# Side-chain swaps in a nanobody designed against RusA

The target was the Holliday junction resolvase RusA, a prophage-encoded endonuclease from Clostridiaceae.

Target sequence: MGPEGHIQTILTPNGKIEDELRITIPDIPPSNNKYMGRGSTYTQAFQYQAEKKKWQSVIGWLVREQKWAQNPLKKAVVEITYFFKDKRRRDPDNYSGKFILDSLVRAGVLQDDSFGNIELILKGNYDKKNPRTEVRVRKNE

Starting nanobody, numbered sequentially along the chain: EVQLVESGGGLVQAGGSLRLSCVASGITISNRFMAWYRQPPGNERDWVATIFGEYIWYADSVKGRFTVSRDNAKNTLYLQMNSLEPEDTATYYCWDNRNNIWGQGTLVTVSS

The two are predicted to dock like this:
Amino acid sequence: MGPEGHIQTILTPNGKIEDELRITIPDIPPSNNKYMGRGSTYTQAFQYQAEKKKWQSVIGWLVREQKWAQNPLKKAVVEITYFFKDKRRRDPDNYSGKFILDSLVRAGVLQDDSFGNIELILKGNYDKKNPRTEVRVRKNE
Amino acid sequence: EVQLVESGGGLVQAGGSLRLSCVASGITISNRFMAWYRQPPGNERDWVATIFGEYIWYADSVKGRFTVSRDNAKNTLYLQMNSLEPEDTATYYCWDNRNNIWGQGTLVTVSS
Repeated sequence: MGPEGHIQTILTPNGKIEDELRITIPDIPPSNNKYMGRGSTYTQAFQYQAEKKKWQSVIGWLVREQKWAQNPLKKAVVEITYFFKDKRRRDPDNYSGKFILDSLVRAGVLQDDSFGNIELILKGNYDKKNPRTEVRVRKNE
Repeated sequence: EVQLVESGGGLVQAGGSLRLSCVASGITISNRFMAWYRQPPGNERDWVATIFGEYIWYADSVKGRFTVSRDNAKNTLYLQMNSLEPEDTATYYCWDNRNNIWGQGTLVTVSS
């Protein structure tokens, strides 16, 4: 039973070391549309900054608990899988992972999140009982 | 070294309330990912709620009825369960993310 929020560094016993960051958060960032309003209110700007701070805090803590000791990855594959609580239509470009990627850079996992640095994989799934975000980061050679 | 001990379970009628406790030893519960799970009889363990710092997440099935809190001085995590339904009948477990440690569980039975 893999509980929510579990972090795991995978090391293989066959003389190979697989160094993969795995983060599970029982939350999904809001759609990009929620805060993309031109002429947004003070309340919307405050909510955006609060959401940003939340993701920075959560991811920063989870990375620190994994004892990530490597230099920030110059080349990485970042896979973000969302498990939504319902099956309503969601477009991947509204769930691009901006808060997550920025938080991975801030936490020192990624050197930067530009096309020159990462390959981004976005997946959407369904899990009514356990909605969550799973993030996997591995070095890209 | 790290232990989690749940208590406060029991038999309660539908509509009633219970407060579960999870006393931690070997760790300090502040600013940690901790969670409540439950396992209904004959079923898989289901996520109930997670706490990290000031952030708390709830499963939709319990939102508005259950509240997570903690008392740092007592190193104790709480689950306040209100408006209990027979479907809430389960063994409730406390979980610590960092050590992947579960408590022994406390049984809650909600009679109709």

All structures and outcomes here were computed rather than measured, and real binding may differ.

## Aromatic contacts and the CDR3 loop

In round 1, F33W+W57F was predicted to impair binding severely, and the starting design remained the current lead. Binder F33, in CDR1, had rested against V58, W61 and L62 on a target helix. Binder W57, in CDR2, had covered target P26, D27 and V58 and hydrogen-bonded to D27. The variant could not be placed reliably on the target. Phenylalanine cannot donate that hydrogen bond, and tryptophan may have crowded position 33, but the effects could not be separated.

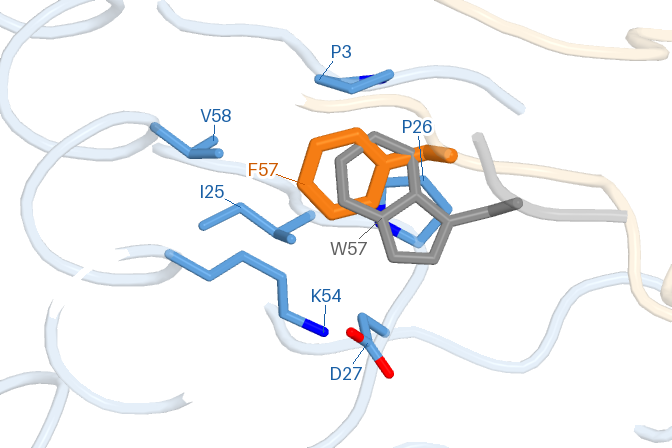
W57F is shown near target P26, D27 and V58, with the old side chain gray, the new one orange and target residues blue. These views use one predicted model apiece and draw its polar contacts as dashes; the text follows the consensus of the predictions, so the two can differ.

Round 2 tested N97T+N100L in CDR3, and the modelled interaction became much weaker. Both asparagines had only grazed the target. T97 brushed target P3 and E4, while L100 found no lasting partner for its hydrophobic side chain. The nanobody shifted, and its framework residues Y37 and W47 lost contact with target P3 and N130, respectively. Neither swap was kept.

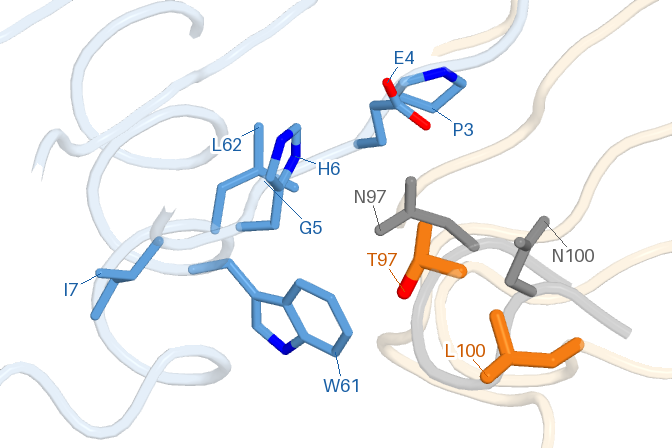
N97T+N100L is shown with target P3, E4, G5 and L62.

With F33Y in round 3, predicted binding was improved, and the variant became the current lead. Tyrosine retained the aromatic ring and added a hydroxyl able to form hydrogen bonds. Yet of the target residues F33 had touched, V58, W61 and L62, it clearly engaged only L62, so the contacts did not explain the gain.

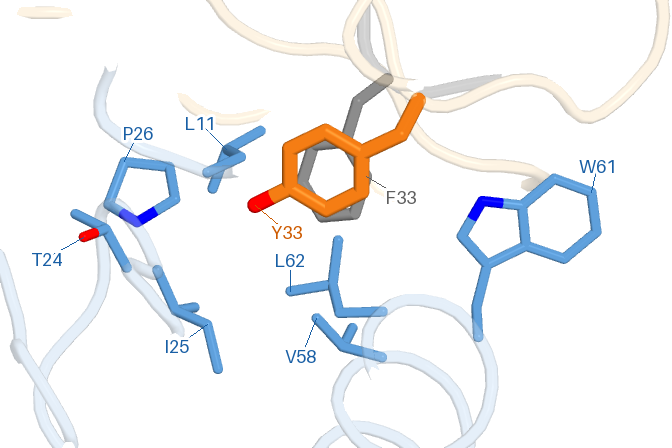
F33Y is shown with target T24, V58, W61 and L62.

Round 4 introduced N97H+R98P, which was predicted to be advantageous and was carried forward. N97 had hardly reached the target, whereas H97 lay against target G5, I23, T24 and L62 and hydrogen-bonded to Q66 and the T24 backbone. R98 had touched target E65 but brought its positive charge close to target K67. P98 removed that charge, met target W61, L62 and E65, and made a backbone hydrogen bond to H6. Fuller packing, less repulsion and a stiffer loop could all have contributed.

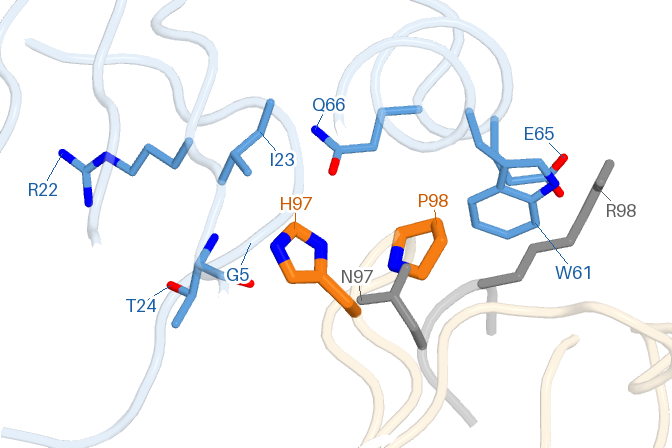
N97H+R98P is shown with target T24, W61, E65 and Q66.

## The flanks of CDR2 and CDR3

In round 5, the CDR2 swap E54G reduced predicted binding and was dropped. Neither residue had a consistent target contact, but binder R32, H97 and P98 lost contacts with target E65, Q66 and L62, respectively. Glycine may have loosened the loop and disturbed the interface indirectly.

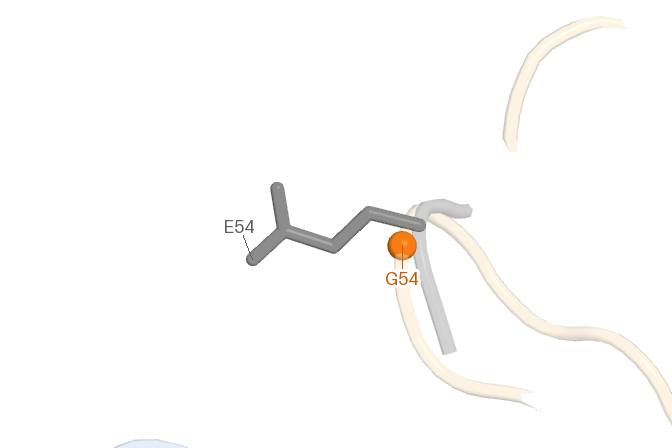
E54G is shown with no target residue close enough to be drawn.

N100D, in round 6, weakened the modelled interaction, so the current lead stood. N100 had skimmed target P3, G5, H6 and Q8, whereas the negatively charged aspartate made no sustained contact. The nanobody moved, and binder H97 gained a hydrogen bond to target E65. However, binder R32 lost its salt bridge to E65 and its contact with target W61, which may have outweighed that gain.

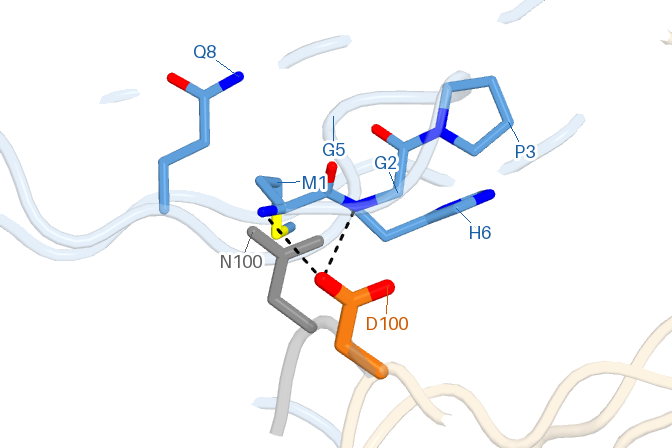
N100D is shown with target P3, G5, H6 and Q8.

Round 7 combined F52L+G53L+N100D, and the modelled interaction grew stronger, making this the current lead. Binder F52 had spanned target S57, V58 and W61. The smaller L52 kept V58 and W61, while L53 reached S57 and W61 from a position where glycine had offered no side chain. As the nanobody resettled, its Y55 gained target V58 and its H97 bonded to target E65, although R32 lost its salt bridge. D100 again had no lasting partner and had been unfavorable alone, so the benefit probably came from the leucines sharing the hydrophobic face of the helix.

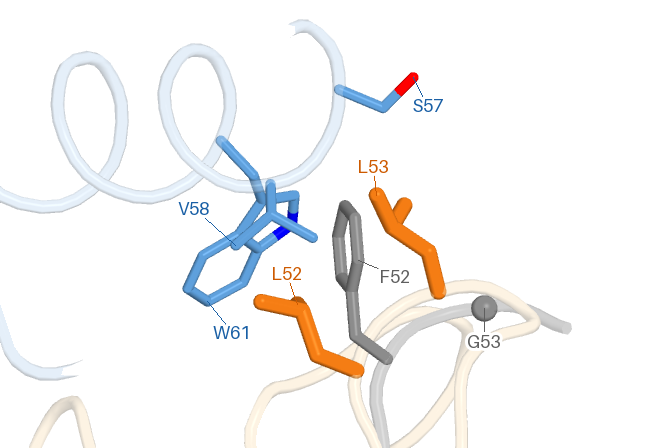
F52L+G53L is shown with target S57, V58 and W61.

## Around target W61, L62 and E65

In round 8, Y33F+H97R+P98R was predicted to be damaging and was not adopted. In the current lead, binder Y33 hydrogen-bonded to the target T24 backbone and leaned on W61 and L62. F33 kept that packing and added target P3, but had no hydroxyl for the bond. R97 replaced histidine's hydrogen bond to target E65 with a salt bridge, while R98 still touched E65 but put a positive charge near target K67. The new salt bridge was evidently not enough to offset the other changes.

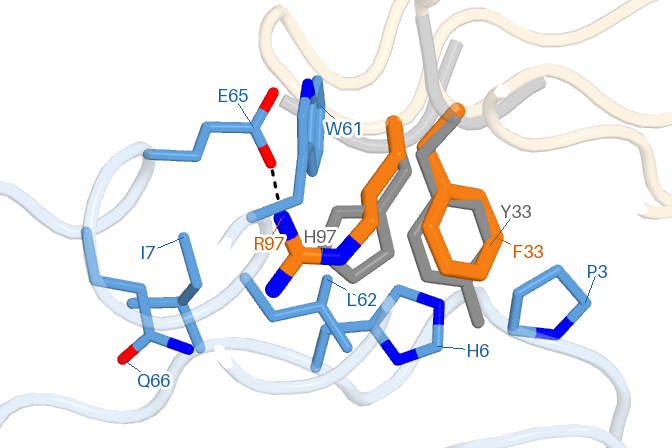
H97R and Y33F are shown with target P3, W61, L62 and E65.

Predicted binding with Y33D, in round 9, was reduced, and tyrosine was retained. Aspartate still touched target L62 but lost W61 and the bond to the T24 backbone. It also placed a negative charge near target E65, whose hydrogen bond with binder H97 disappeared. A short acidic side chain seemed poorly suited to a greasy surface bordered by glutamate.

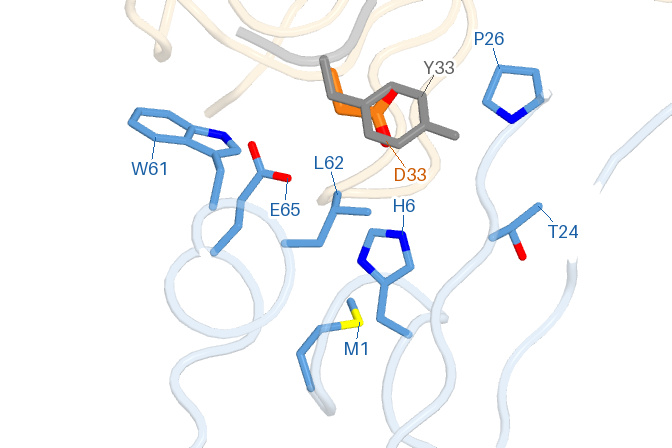
Y33D is shown with target T24, W61, L62 and E65.

Round 10 paired N31T+L52I, which was predicted to impair binding and was discarded. In CDR1, threonine only grazed target W61, as asparagine had. I52 kept W61 but lost leucine's contact with target V58. Isoleucine branches closer to the backbone and may have fitted the helix less well, although it was not tested alone.

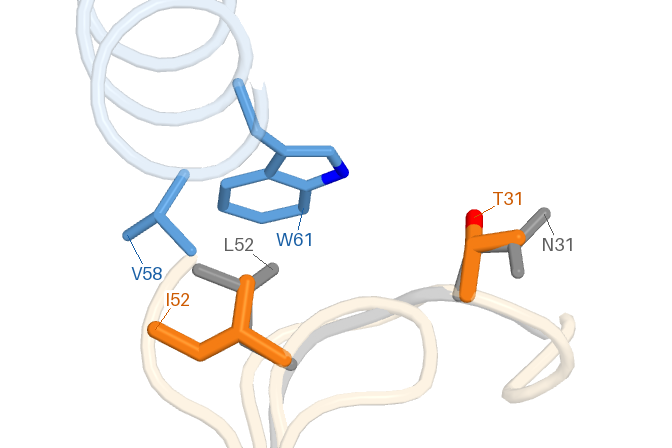
L52I and N31T are shown with target V58 and W61.

For Y33R in round 11, the modelled interaction was weaker, leaving the current lead in place. Arginine preserved the hydrogen bond to the target T24 backbone and the contact with L62, but not the contact with W61. Together with the other swaps here, this suggested that position 33 benefited from having both an aromatic ring and a hydrogen-bond donor.

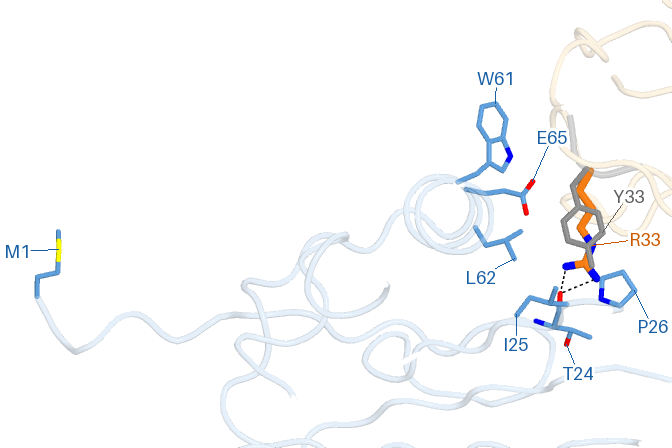
Y33R is shown with target T24, W61 and L62.

In round 12, L52F+H97K+P98R sharply reduced predicted binding and was set aside. F52 added target L62 to the V58 and W61 contacts of leucine. However, K97 lost the hydrogen bond to target E65, and R98 no longer held the E65 contact that proline had made. Binder Y33 also lost target T24 and W61. Despite their complementary charge, neither basic side chain paired with the glutamate.

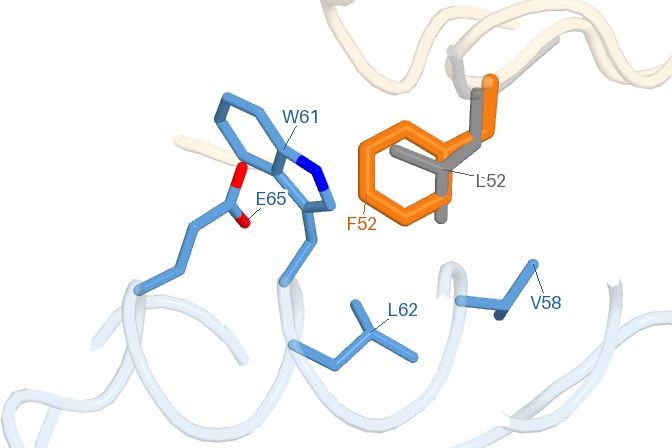
L52F is shown with target V58, W61, L62 and E65.

## CDR2 and the neighboring loops

Round 13 applied Y33F+T50I+Y55H, which was predicted to be highly damaging and was not kept. Binder T50 had rested on target P26, and binder Y55 on target K54 and V58. The swaps removed the hydroxyl that bonded to the target T24 backbone, enlarged residue 50 and shrank the ring at 55. No reliable binding arrangement emerged, so the loss could not be traced to a particular contact.

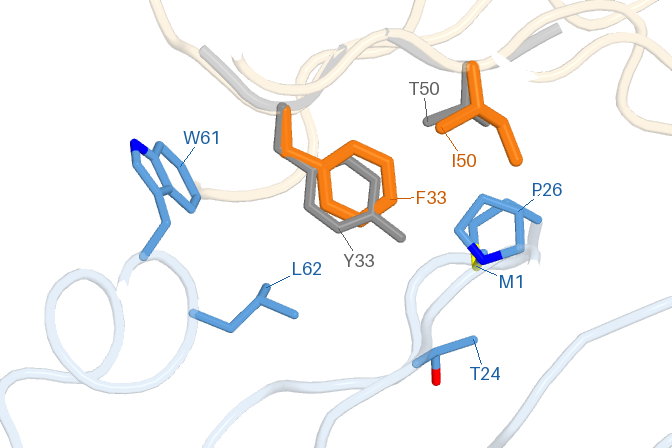
Y33F+T50I is shown laid onto the earlier design's pose, with target T24, P26, W61 and L62.

With Y33F+L52F+I56T in round 14, the modelled interaction became far weaker, and the current lead stayed. F33 lost the bond to the target T24 backbone, F52 added target S57, and position 56 had no regular target contact before or after. The nanobody shifted, with its F33, T50 and W57 picking up target P3. Meanwhile, binder D46 lost its salt bridge to target K129, T50 left target P26, and L53 left target S57. The new contacts apparently compensated poorly for these.

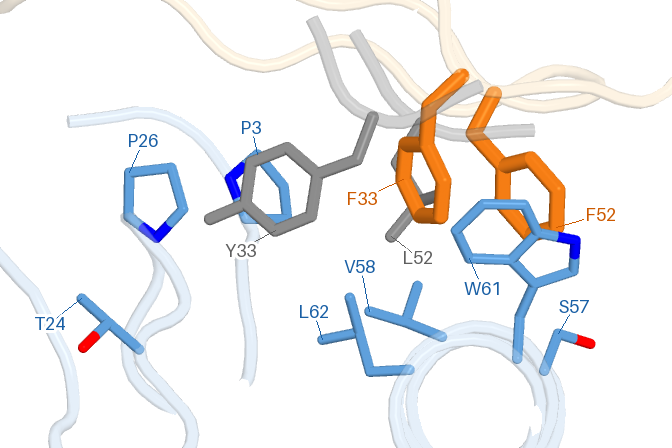
Y33F+L52F is shown with target P3, T24, S57, V58 and W61.

Y55E, in round 15, was predicted to impair binding and was not taken forward. Glutamate still touched target K54, but formed no salt bridge with it and lost tyrosine's contact with V58. Binder D100 gained contacts with target M1 and G2, without rescuing the variant. Nonpolar coverage of the helix seemed to matter more here than an opposite charge.

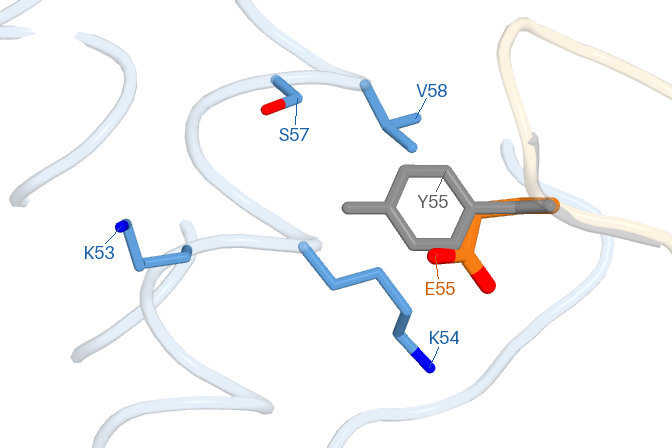
Y55E is shown with target K54, S57 and V58.

In round 16, H97T lowered predicted binding, so histidine stayed. The shorter threonine lost the hydrogen bond to target E65 and only brushed P3 and E4, although binder Y37 gained contact with P3. This single swap supported a role for histidine's reach and hydrogen bonding.

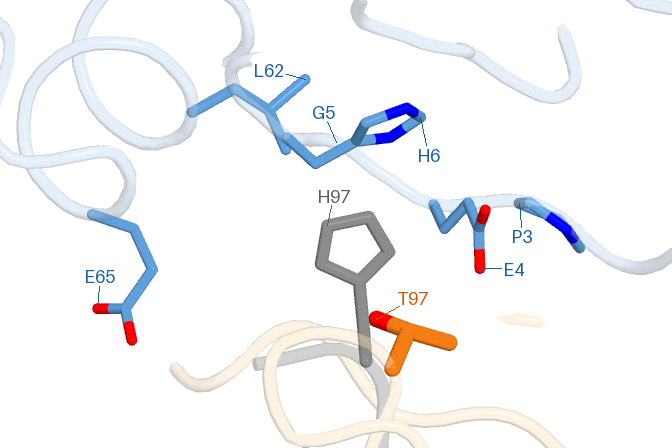
H97T is shown with target P3, E4 and E65.

Round 17 tested L53Y+W57N, for which predicted binding was greatly reduced, and the current lead was retained. The model found no dependable placement for the variant. Tyrosine added bulk where leucine had met target S57 and W61, and asparagine lacked the broad ring that had covered target P26, D27 and V58. As in round 1, replacing binder W57 coincided with the loss of a defined complex, but again another swap accompanied it.

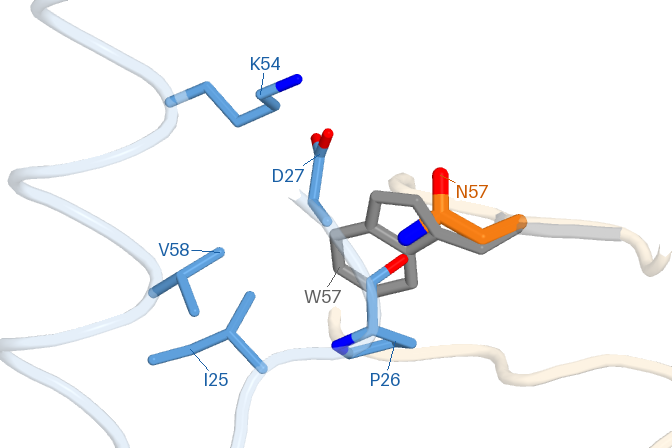
W57N is shown laid onto the earlier design's pose, with target P26, D27 and V58.

In round 18, L52F+L53G+H97E was predicted to impair binding heavily and was rejected. F52 touched target S57, V58 and W61, but G53 gave up leucine's contacts and binder Y55 lost V58. E97 made only glancing contacts and lost the hydrogen bond to target E65, a poor partner for another acid. Binder R32 regained its salt bridge to E65, which was not enough.

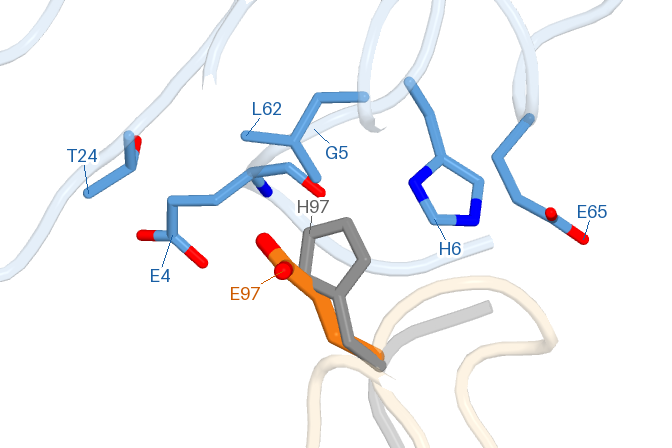
H97E is shown with target T24, L62 and E65.

## The assembled interface

The best design overall came from round 7 and carried F33Y+F52L+G53L+N97H+R98P+N100D. Its predicted binding was greatly improved over the start, and its interface was modelled with confidence.

Final nanobody sequence: EVQLVESGGGLVQAGGSLRLSCVASGITISNRYMAWYRQPPGNERDWVATILLEYIWYADSVKGRFTVSRDNAKNTLYLQMNSLEPEDTATYYCWDHPNDIWGQGTLVTVSS

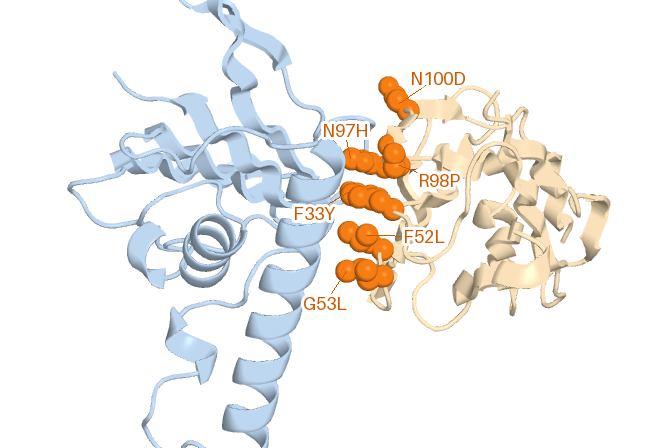
The whole final complex is shown with the target pale blue, the binder pale orange and the side chains that differ from the start as orange spheres.

The predictions favored hydrophobic coverage of the target helix from K54 to L62, with hydrogen bonds at its margins. The clearest preferences on the binder were tyrosine at 33, joining target W61 and L62 to the T24 backbone, tyrosine at 55 against target K54 and V58, and histidine at 97 bonding to target E65. Leucines at 52 and 53 and proline at 98 were favored in combination with other swaps, while D100 had no demonstrated benefit.

Binder W57, W47 and T50 covered the target loop around P26, with W57 also bonding to D27. Binder W95 met target G2 and P3, and the acidic framework residues D46 and D60 paired with target K129 and K85. These positions appeared worth preserving, though none was tested alone.

The predictions disfavored charged replacements at 33, glutamate at 55, glycine at 54 and threonine at 97. Combinations that replaced W57, put a charged residue at 97 or restored arginine at 98 also fared poorly. On this target, the models favored well-fitted rings and aliphatic side chains over added charges, even where an opposite charge lay nearby.